Side-chain swaps in a minibinder modelled against Cyclin-B2-2

Target, a viral Cyclin-B2-2 (possibly one domain of the protein): MSLLYCELLGDETSKAGFCNKNYPIWELLKKDKKWTPKKEKIINNNVQNNSQNIFIYRANVIKWLFKIRYLPQLMKISNASIYNTIEIIDMFLASNFVHKSQIKLLAMGALVISSKFYDDNPLEPLHIFNICNDYPISDIIEAEQELLDFLDWQISIITPYTYISNLDTTDDIREVALIIYEKFSMKKSFLDQNPANIAIVCIFFAYRLLGELSDTDYNQAFIAISMPNNSANEWFKNILVK

Starting binder, a 76-residue minibinder: GEEERRALERFAEEAEEEAREEVGDEDADAEVENYRIYRRGPYTLFVLAVKVEYRAPGGRRLEREIRRARRARLRR

Predicted complex (target, then binder):
């Protein structure tokens, strides 16, 4: 059950096949055991805000991020920037209290940082202010600085996008996997999933949807990564119906 | 300045070598394609984009973009 993981690591196989099995998926999951779930940390940090409300505001901000990606004024924003922004938001929420009125400001600062890393024409605070003037430009600049200090300037973050974008597969598979990832990123359960596991699940489901993976192989993949197939199917049904 | 240029050059060489290691081809053609420099307070942030052309184990030729960032504290 390491074939797809090998393809994520750049080990080449035929398009229809999975990679050789030099790096079993279990070895990647063991290497990632320092990664920790964020949902409980976010709850604990936001007890004053009623923890249910913080996740609603988080989901709304993520929806906003994906909407602005389509605006002609911002056509240079890469998908990678959006996914990196979401990870910065979640890291900050897991370590800090954020009043619900400031979550969008947090996202604006994180987007400026992410765009510096991923985009050839990085998004400037003025560009964000021109599409959303809820905060003065000075607040956006200050948020960027606070986030840089929080990250100790480590702005390169491994996300599910890192794995999906580097997989040697068809553009159709990558595109479907990224759509699934986008929809999943808005859910609370996303916060408890390892980035590599999210990428693997999105890729397997994309292969299944495009008819390139049998139900048997699909079920075995989820057993191997310790995600029961019926739970994963209910999870994906809920994402895809909406 | 000259200190900034030397720091960038060293980072670029390291990023190119790291890119060859990441793709598993020591003979890969790795070259920094562009870079950005951001100055904030006592720190300078370098962002590099490395273009890597390499051979997979089956001999298939592939191309990849690998990005790196590094903070530096430079004299003023």
């Amino acid at each position: 059950m390491s074939l797809l993981y090998c393809e994520l690591l750049g080990d080449e196989t035929s398009k229809a096949g999975f990679c050789n099995k030099n790096y079993p998926i279990w070895e990647l999951l063991k290497k990632d055991k320092k990664w920790t779930p964020k949902k409980e940390k976010i709850i604990n940090n936001n007890v004053q805000n009623n923890s249910q409300n913080i996740f609603i505001y988080r989901a709304n901000v993520i929806k906003w991020l994906f909407k602005i990606r389509y605006l002609p004024q911002l056509m240079k924003i890469s998908n990678a920037s959006i996914y990196n922004t979401i990870e910065i938001i979640d890291m900050f929420l897991a370590s800090n209290f954020v009043h619900k009125s400031q979550i969008k400001l947090l996202a604006m600062g994180a987007l400026v940082i992410s765009s510096k890393f991923y985009d050839d024409n990085p998004l400037e605070p003025l560009h964000i202010f021109n599409i959303c003037n809820d905060y003065p430009i000075s607040d956006i600049i200050e948020a960027e600085q606070e986030l840089l200090d929080f990250l100790d300037w480590q702005i390169s973050i491994i996300t599910p996008y890192t794995y999906i974008s580097n997989l040697d597969t068809t553009d159709d598979i990558r595109e479907v996997a990224l759509i699934i990832y986008e929809k999943f990123s808005m859910k609370k359960s996303f916060l408890d999933q390892n980035p590599a596991n999210i990428a693997i699940v999105c890729i397997f489901f994309a292969y299944r949807l495009l008819g390139e993976l049998s139900d048997t192989d699909y079920n075995q993949a989820f057993i191997a990564i310790s995600m029961p197939n019926n739970s994963a199917n209910e999870w994906f049904k809920n994402i895809l119906v909406k | 300045g000259e200190e900034e240029r030397r720091a960038l050059e060293r980072f670029a060489e390291e990023a190119e070598e790291e890119a060859r290691e990441e793709v598993g081809d020591e003979d890969a053609d790795a070259e920094v394609e562009n870079y950005r420099i951001y100055r904030r307070g006592p720190y300078t942030l370098f962002v590099l984009a490395v273009k890597v052309e390499y051979r997979a184990p089956g001999g298939r030729r592939l191309e990849r973009e690998i990005r790196r960032a590094r903070r530096a504290r430079l004299r003023r």

The binder meets the target mainly through three β-strands. At the centre of the site are the target's aromatic residues F117 and W153, together with I155. Around them lie K116 and a largely acidic rim that includes D119, D120, E144, D152 and D168. Nothing described here rests on a binding measurement, and every structure and effect is a prediction.

In the starting model, the binder's first strand brings R36 to the target's D119–P122 loop, Y38 to K116, and R40 to E144 and W153. Its second strand lays Y43 and L45 against the target's W153, and V47 against F117. On its third strand, A69 touches the target's F117 and I155, while R60, R64, R67 and R71 engage the target's D168, N166, D120 and D152, respectively. Each design below makes one swap in the binder and is compared with the parent sequence, meaning the best one found up to that point.

Design 1. If P57L is engineered into this binder, the target is predicted to find it a looser partner. Binder P57 lies in a loop and has no lasting contact with the target, and the leucine variant cannot be placed on the target with confidence. Contacts therefore do not explain the result. Proline restricts the backbone in a way that leucine does not, so it may help to shape this loop and position the adjoining strands. The starting sequence remains the parent.

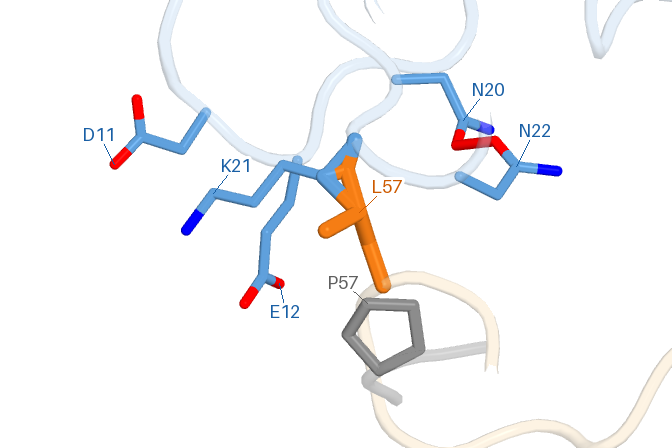
The P57L swap near target D11, E12, N20, K21 and N22, with the old side chain in gray, the new one in orange and target residues in blue. Here and below, any dashes link polar atoms that lie close in one sampled model; the text follows the consensus of the predictions, so the two can differ.

Design 2. For the binder in complex with the target, R60Y is predicted to be an affinity-reducing change. In the parent sequence, R60 on the third strand forms a salt bridge with target D168. Tyrosine can donate a hydrogen bond but has no positive charge to offer the carboxylate. The variant yields no reliable model of the complex, so it is only an inference that the missing charge pair is responsible. R60 is kept.

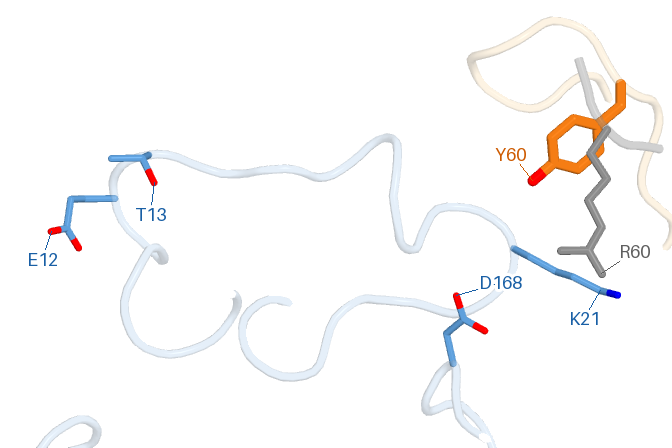
The R60Y swap with target E12, T13, K21 and D168.

Design 3. The model suggests that R71L leaves affinity for the target lower than before. Binder R71, further along the third strand, does double duty: it pairs with the charge of target D152 and rests against the ring system of target W153. Leucine could in principle supply nonpolar contact with the tryptophan, but it is shorter and cannot form the salt bridge. Its actual contacts are unknown because the binding mode becomes uncertain, and the swap is dropped.

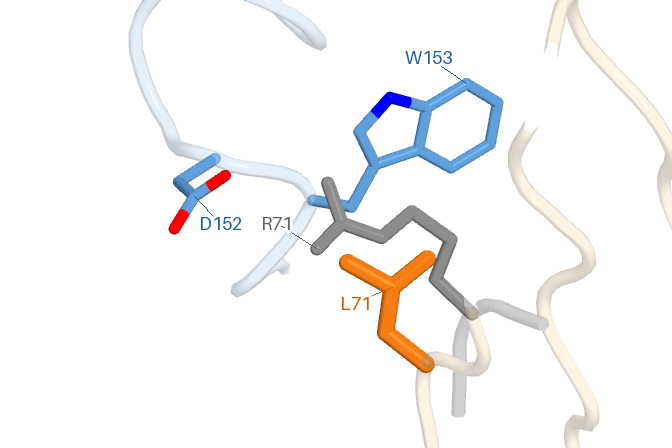
The R71L swap beside target D152 and W153.

Design 4. Computed scoring of R71Y against the target places it below the parent sequence. Tyrosine offers a flat ring and a hydroxyl, which might seem suited to target W153 and D152, yet this variant also lacks a dependable bound arrangement. Taken with design 3, the result suggests that neither aliphatic nor aromatic bulk replaces arginine here. Both replacements remove the positive charge next to target D152, which is the simplest shared explanation. R71 stays.

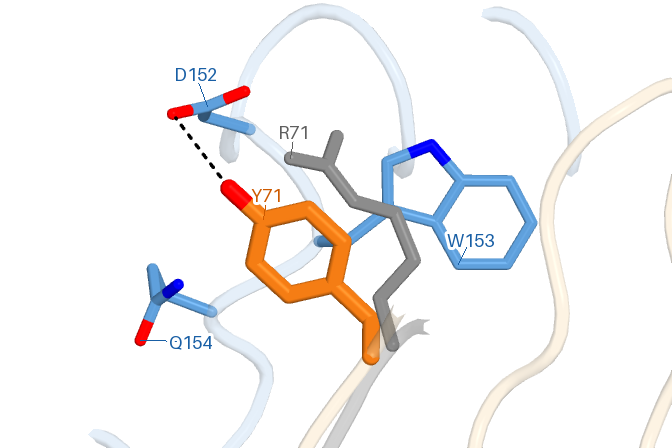
The R71Y swap with target D152, W153 and Q154.

Design 5. Predicted binding by the L62I variant resembles that of the parent sequence. Position 62 is on the binder's third strand, and neither leucine nor isoleucine makes a persistent target contact in this comparison. The swap moves a branch point while preserving size and hydrophobicity. Elsewhere, binder R36 loses its packing against target D120 and its hydrogen bond to that residue's backbone, with no evident overall cost. With nothing gained, L62 is retained.

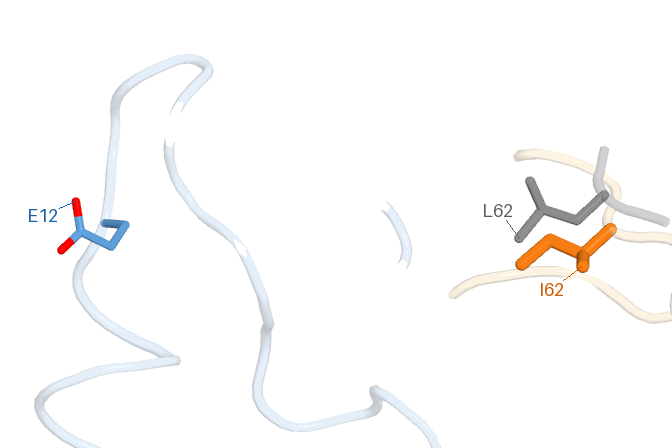
The L62I swap and target E12.

Design 6. For the A69K variant, the computed verdict is detrimental. The methyl group of A69, on the binder's third strand, sits against target F117 and I155 in the nonpolar middle of the site. Lysine brings a much longer chain and a charged tip that prefers water. No trustworthy complex emerges for the variant, but a reasonable reading is that this spot has little room for a large side chain, and burying a charge would add to the difficulty. The swap is not carried forward.

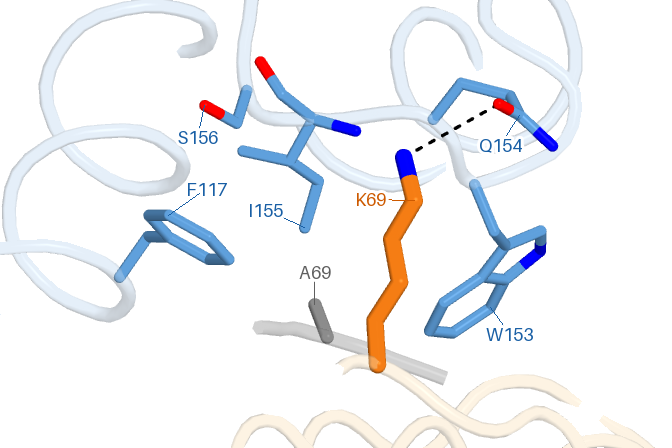
The A69K swap among target F117, W153, Q154, I155 and S156.

Design 7. With Y38K engineered into the binder, the target is expected to hold it more loosely. Y38, on the binder's first strand, packs against target K116, and an aromatic ring is a good companion for the long hydrocarbon stem of a lysine. The swap removes that ring and would put a positive charge beside another. Either effect could account for the decline, and the variant's placement is too uncertain to separate them. The parent sequence keeps Y38.

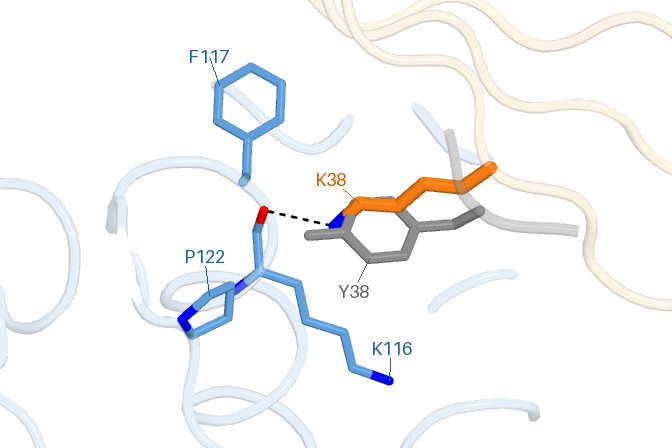
The Y38K swap next to target K116, F117 and P122.

Design 8. In the modelled complex, R40Y is a strongly affinity-enhancing change. R40, on the binder's first strand, forms a salt bridge with target E144 and touches W153, but it also holds its positive charge close to target K116. Y40 hydrogen-bonds to both K116 and E144 and packs against E144, L148 and W153 of the target. A tyrosine hydroxyl can both donate and accept hydrogen bonds, which suits neighbouring residues of opposite charge. Relief of repulsion and broader packing probably outweigh the lost salt bridge. Binder R67 also gains a hydrogen bond to the backbone of target Y118. The R40Y variant becomes the parent sequence.

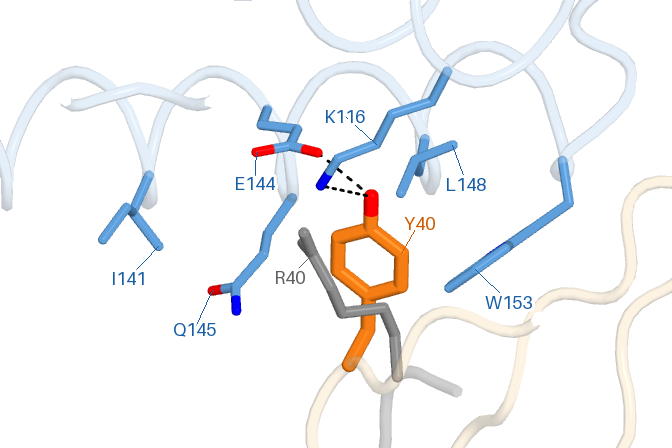
The R40Y swap with target K116, I141, E144, Q145, L148 and W153.

Design 9. According to the model, R67V leaves affinity for the target far lower than before. From the binder's third strand, R67 hydrogen-bonds to the backbone of target F117 and Y118, packs against both residues and forms a salt bridge with D120. Valine, short and nonpolar, preserves only the packing on F117. Binder R36 picks up a hydrogen bond to the backbone of target F117, while the salt bridge from binder R60 to target D168 disappears. The size of the drop suggests that arginine's reach and polar head make it an anchor here. R67 is kept.

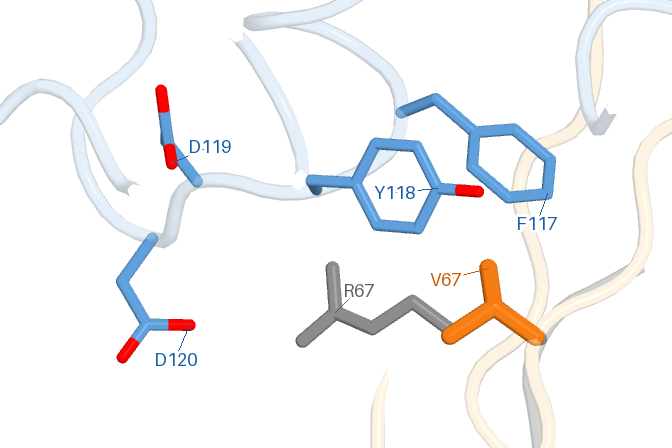
The R67V swap beside target F117, Y118, D119 and D120.

Design 10. Scoring of the modelled Y40G variant places it far below the parent sequence. Glycine removes the side chain that hydrogen-bonds to target K116 and E144 and lies against L148 and W153, and the complex can no longer be modelled with assurance. Glycine also tends to destabilise β-strands. Like tyrosine, it carries no charge to repel target K116, so the benefit in design 8 probably depends on what tyrosine supplies and not just on removing arginine. Y40 remains.

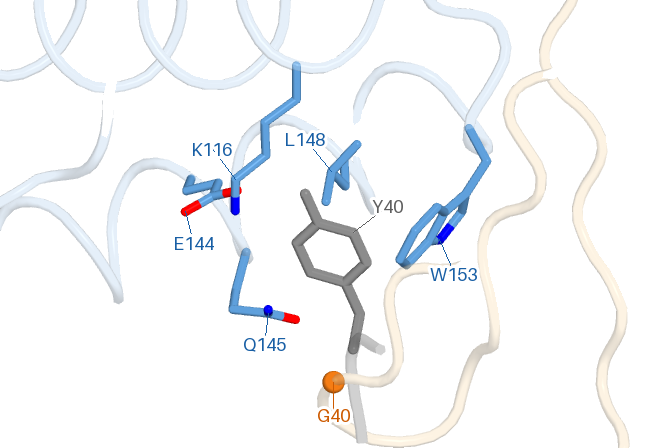
The Y40G swap with target K116, E144, Q145, L148 and W153.

Design 11. Binding by the A69L variant is predicted to trail that of the parent sequence by a wide margin. In this parent, binder A69 touches target F117, whereas leucine reaches both F117 and I155. The local gain comes with losses elsewhere: binder R36 and R67 give up hydrogen bonds to the backbone of target D119 and Y118, respectively, and binder R60 parts from target D168. The larger side chain may wedge the surfaces apart. Since leucine is uncharged, size is the likelier common cause of this result and that of A69K. Alanine is retained.

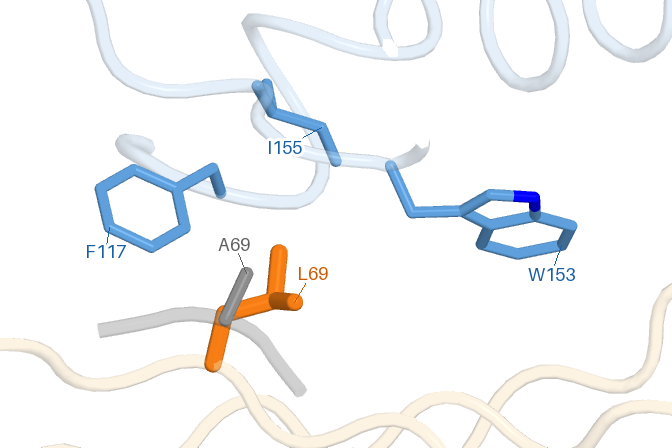
The A69L swap against target F117, W153 and I155.

Design 12. For L45V, the predicted verdict is strongly detrimental. L45, on the binder's second strand, spans target W153 and I155 in the parent sequence. Valine is well suited to a strand but is one carbon shorter, and it touches W153 without reaching I155. The swap may leave a gap in the hydrophobic centre of the interface. Position 45 thus appears to need the length that position 69 cannot accommodate, although the two face the same patch. L45 stays.

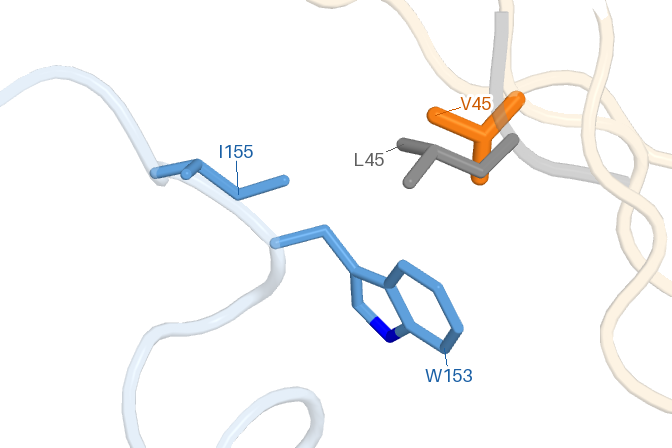
The L45V swap facing target W153 and I155.

Design 13. If E22D is built into the binder, the target is predicted to find it an essentially unchanged partner. E22 lies in the binder's first helix, away from the strands, and forms a salt bridge with target K31. Aspartate is shorter but has the same charge and keeps that pairing, perhaps because the flexible lysine can adjust. The comparison shows tolerance of either acid without testing whether the bridge is needed. The parent sequence is unchanged.

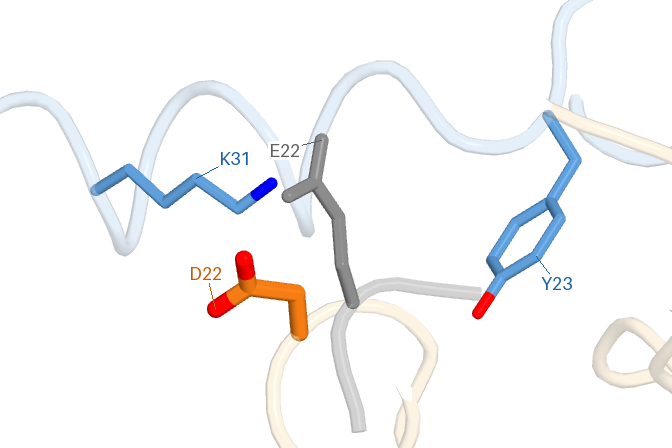
The E22D swap near target Y23 and K31.

Design 14. For the bound complex, L45P is computed to be a sharply affinity-reducing change. Proline lacks the reach that lets binder L45 cover target W153 and I155, as valine did. It also has no backbone NH and fits poorly within a β-strand, so it may distort the binder's sheet. The variant has no well-defined position on the target, which leaves lost packing and a disturbed fold as equally open explanations. It is set aside.

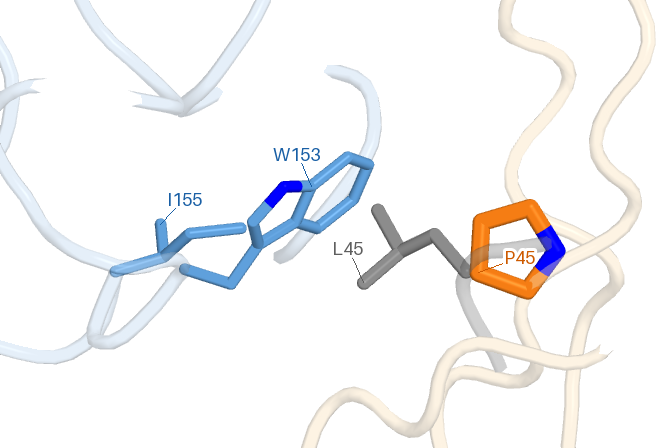
The L45P swap with target W153 and I155.

Design 15. The model suggests that Y43H leaves affinity for the target higher than before. Position 43, on the binder's second strand, packs against target W153 whether it holds tyrosine or histidine. Elsewhere, binder R64 gains packing against target N166, and binder R36 loses its hydrogen bond to the backbone of target D119. These shifts do not clearly explain the improvement, although the smaller ring may fit more comfortably beside the tryptophan. The swap is carried forward, making R40Y/Y43H the parent sequence.

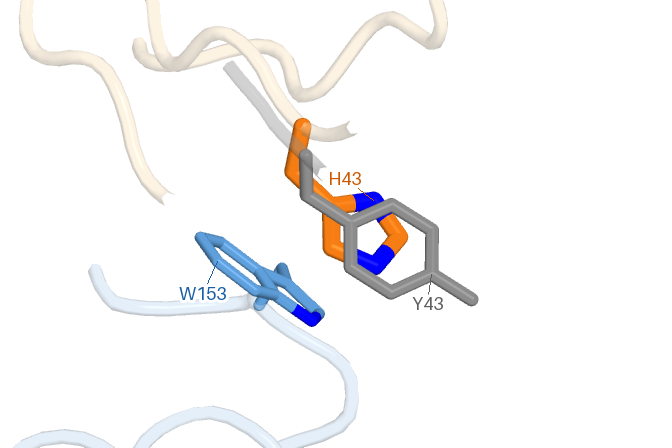
The Y43H swap beside target W153.

Design 16. Computed scoring of V47K puts it below the parent sequence. Binder V47, on the second strand, packs against target F117. Lysine maintains that contact and adds a hydrogen bond to the F117 backbone, but binder R67 loses its salt bridge with target D120. The new positive charge may compete with R67 in the same region of the target, trading a valuable interaction for a lesser one. V47 is retained.

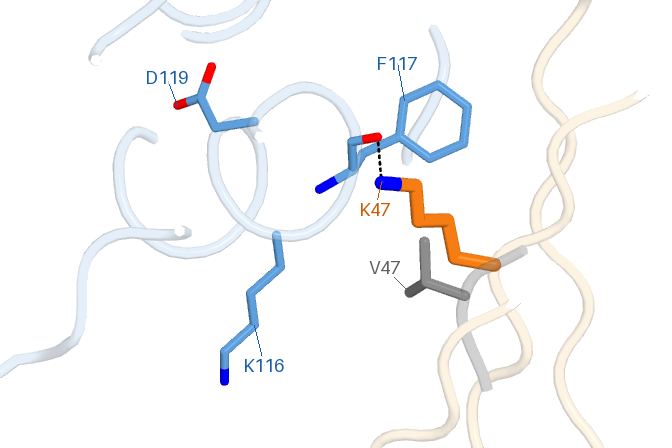
The V47K swap with target K116, F117 and D119.

Design 17. Modelled binding by the E17R variant is about equal to that of the parent sequence. Position 17 is in the binder's first helix, and neither glutamate nor arginine engages the target in any sustained way. Both residues are at home in a helix, and the charge reversal is presumably too remote from the site to matter. The swap is not adopted.

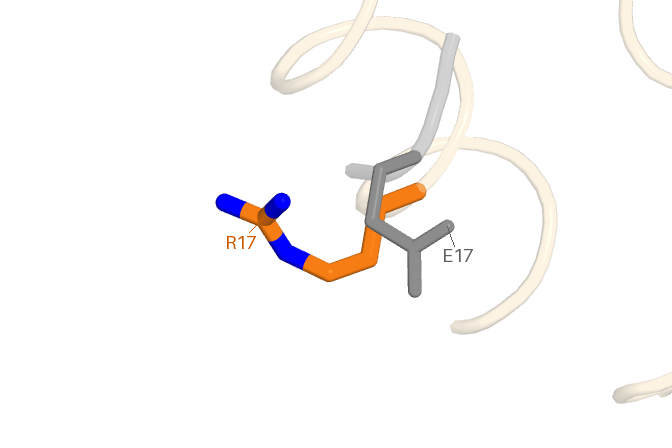
The E17R swap, with no target residue close enough to be drawn.

Design 18. For E26P, the computed verdict is inconsequential. Position 26 sits in a binder loop and has no regular contact with the target before or after the swap. The loop appears to accept proline's backbone constraint, in contrast to the strand at position 45. Binder R36 regains its hydrogen bond to the backbone of target D119 without a clear benefit, and the parent sequence stands.

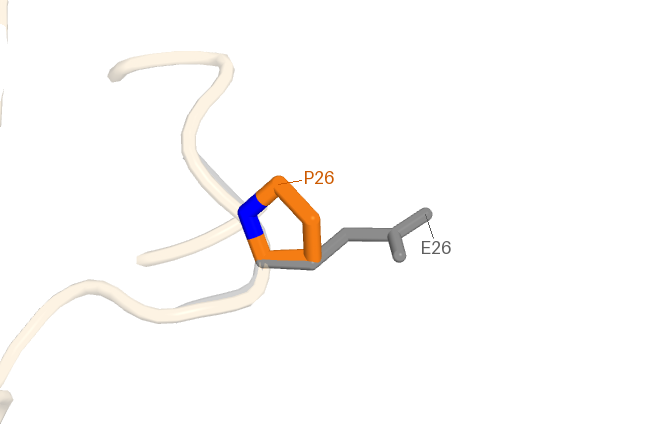
The E26P swap, with the old binder superimposed on the new pose and no target residue near enough to be shown.

The best design overall is R40Y/Y43H. It is predicted to bind far better than the starting binder, and its interface is modelled with confidence.

Final binder: GEEERRALERFAEEAEEEAREEVGDEDADAEVENYRIYRYGPHTLFVLAVKVEYRAPGGRRLEREIRRARRARLRR

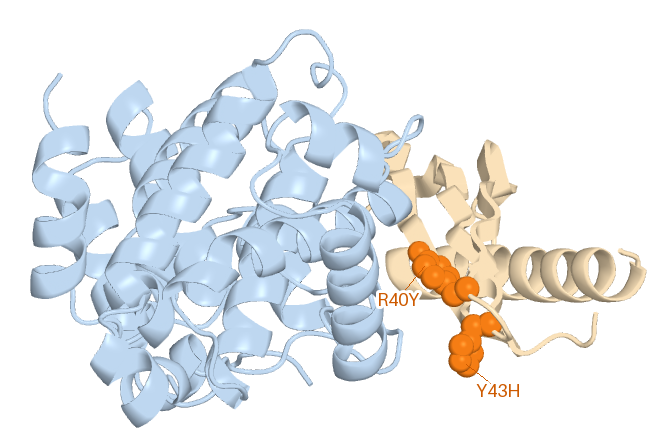
The whole final complex, with the target in pale blue, the binder in pale orange and the side chains that differ from the start as orange spheres.

The predictions favor a binder that closely covers the target's F117, W153 and I155 with side chains of the right size. That means leucine at binder position 45, a small residue such as alanine at 69, valine rather than lysine at 47, and histidine in preference to tyrosine at 43. The largest predicted gain comes from tyrosine at 40, whose ring meets target L148 and W153 while its hydroxyl serves both K116 and E144. Tyrosine is also preferred to lysine at 38, beside target K116.

Around this centre, the predictions favor binder arginines at 67, 71 and 60, paired with target D120, D152 and D168, with R67 also gripping the backbone of target F117 and Y118. Binder N34, R36, L62 and R64 add peripheral contacts in the final model, though their necessity is not established. Positions 17, 22, 26 and 62 tolerate the swaps tried. The changes to avoid are positive charge next to target K116, extra bulk at 69, a shorter side chain or proline at 45, glycine at 40, leucine in place of the loop proline at 57, and removal of the arginines that pair with the target's acidic rim.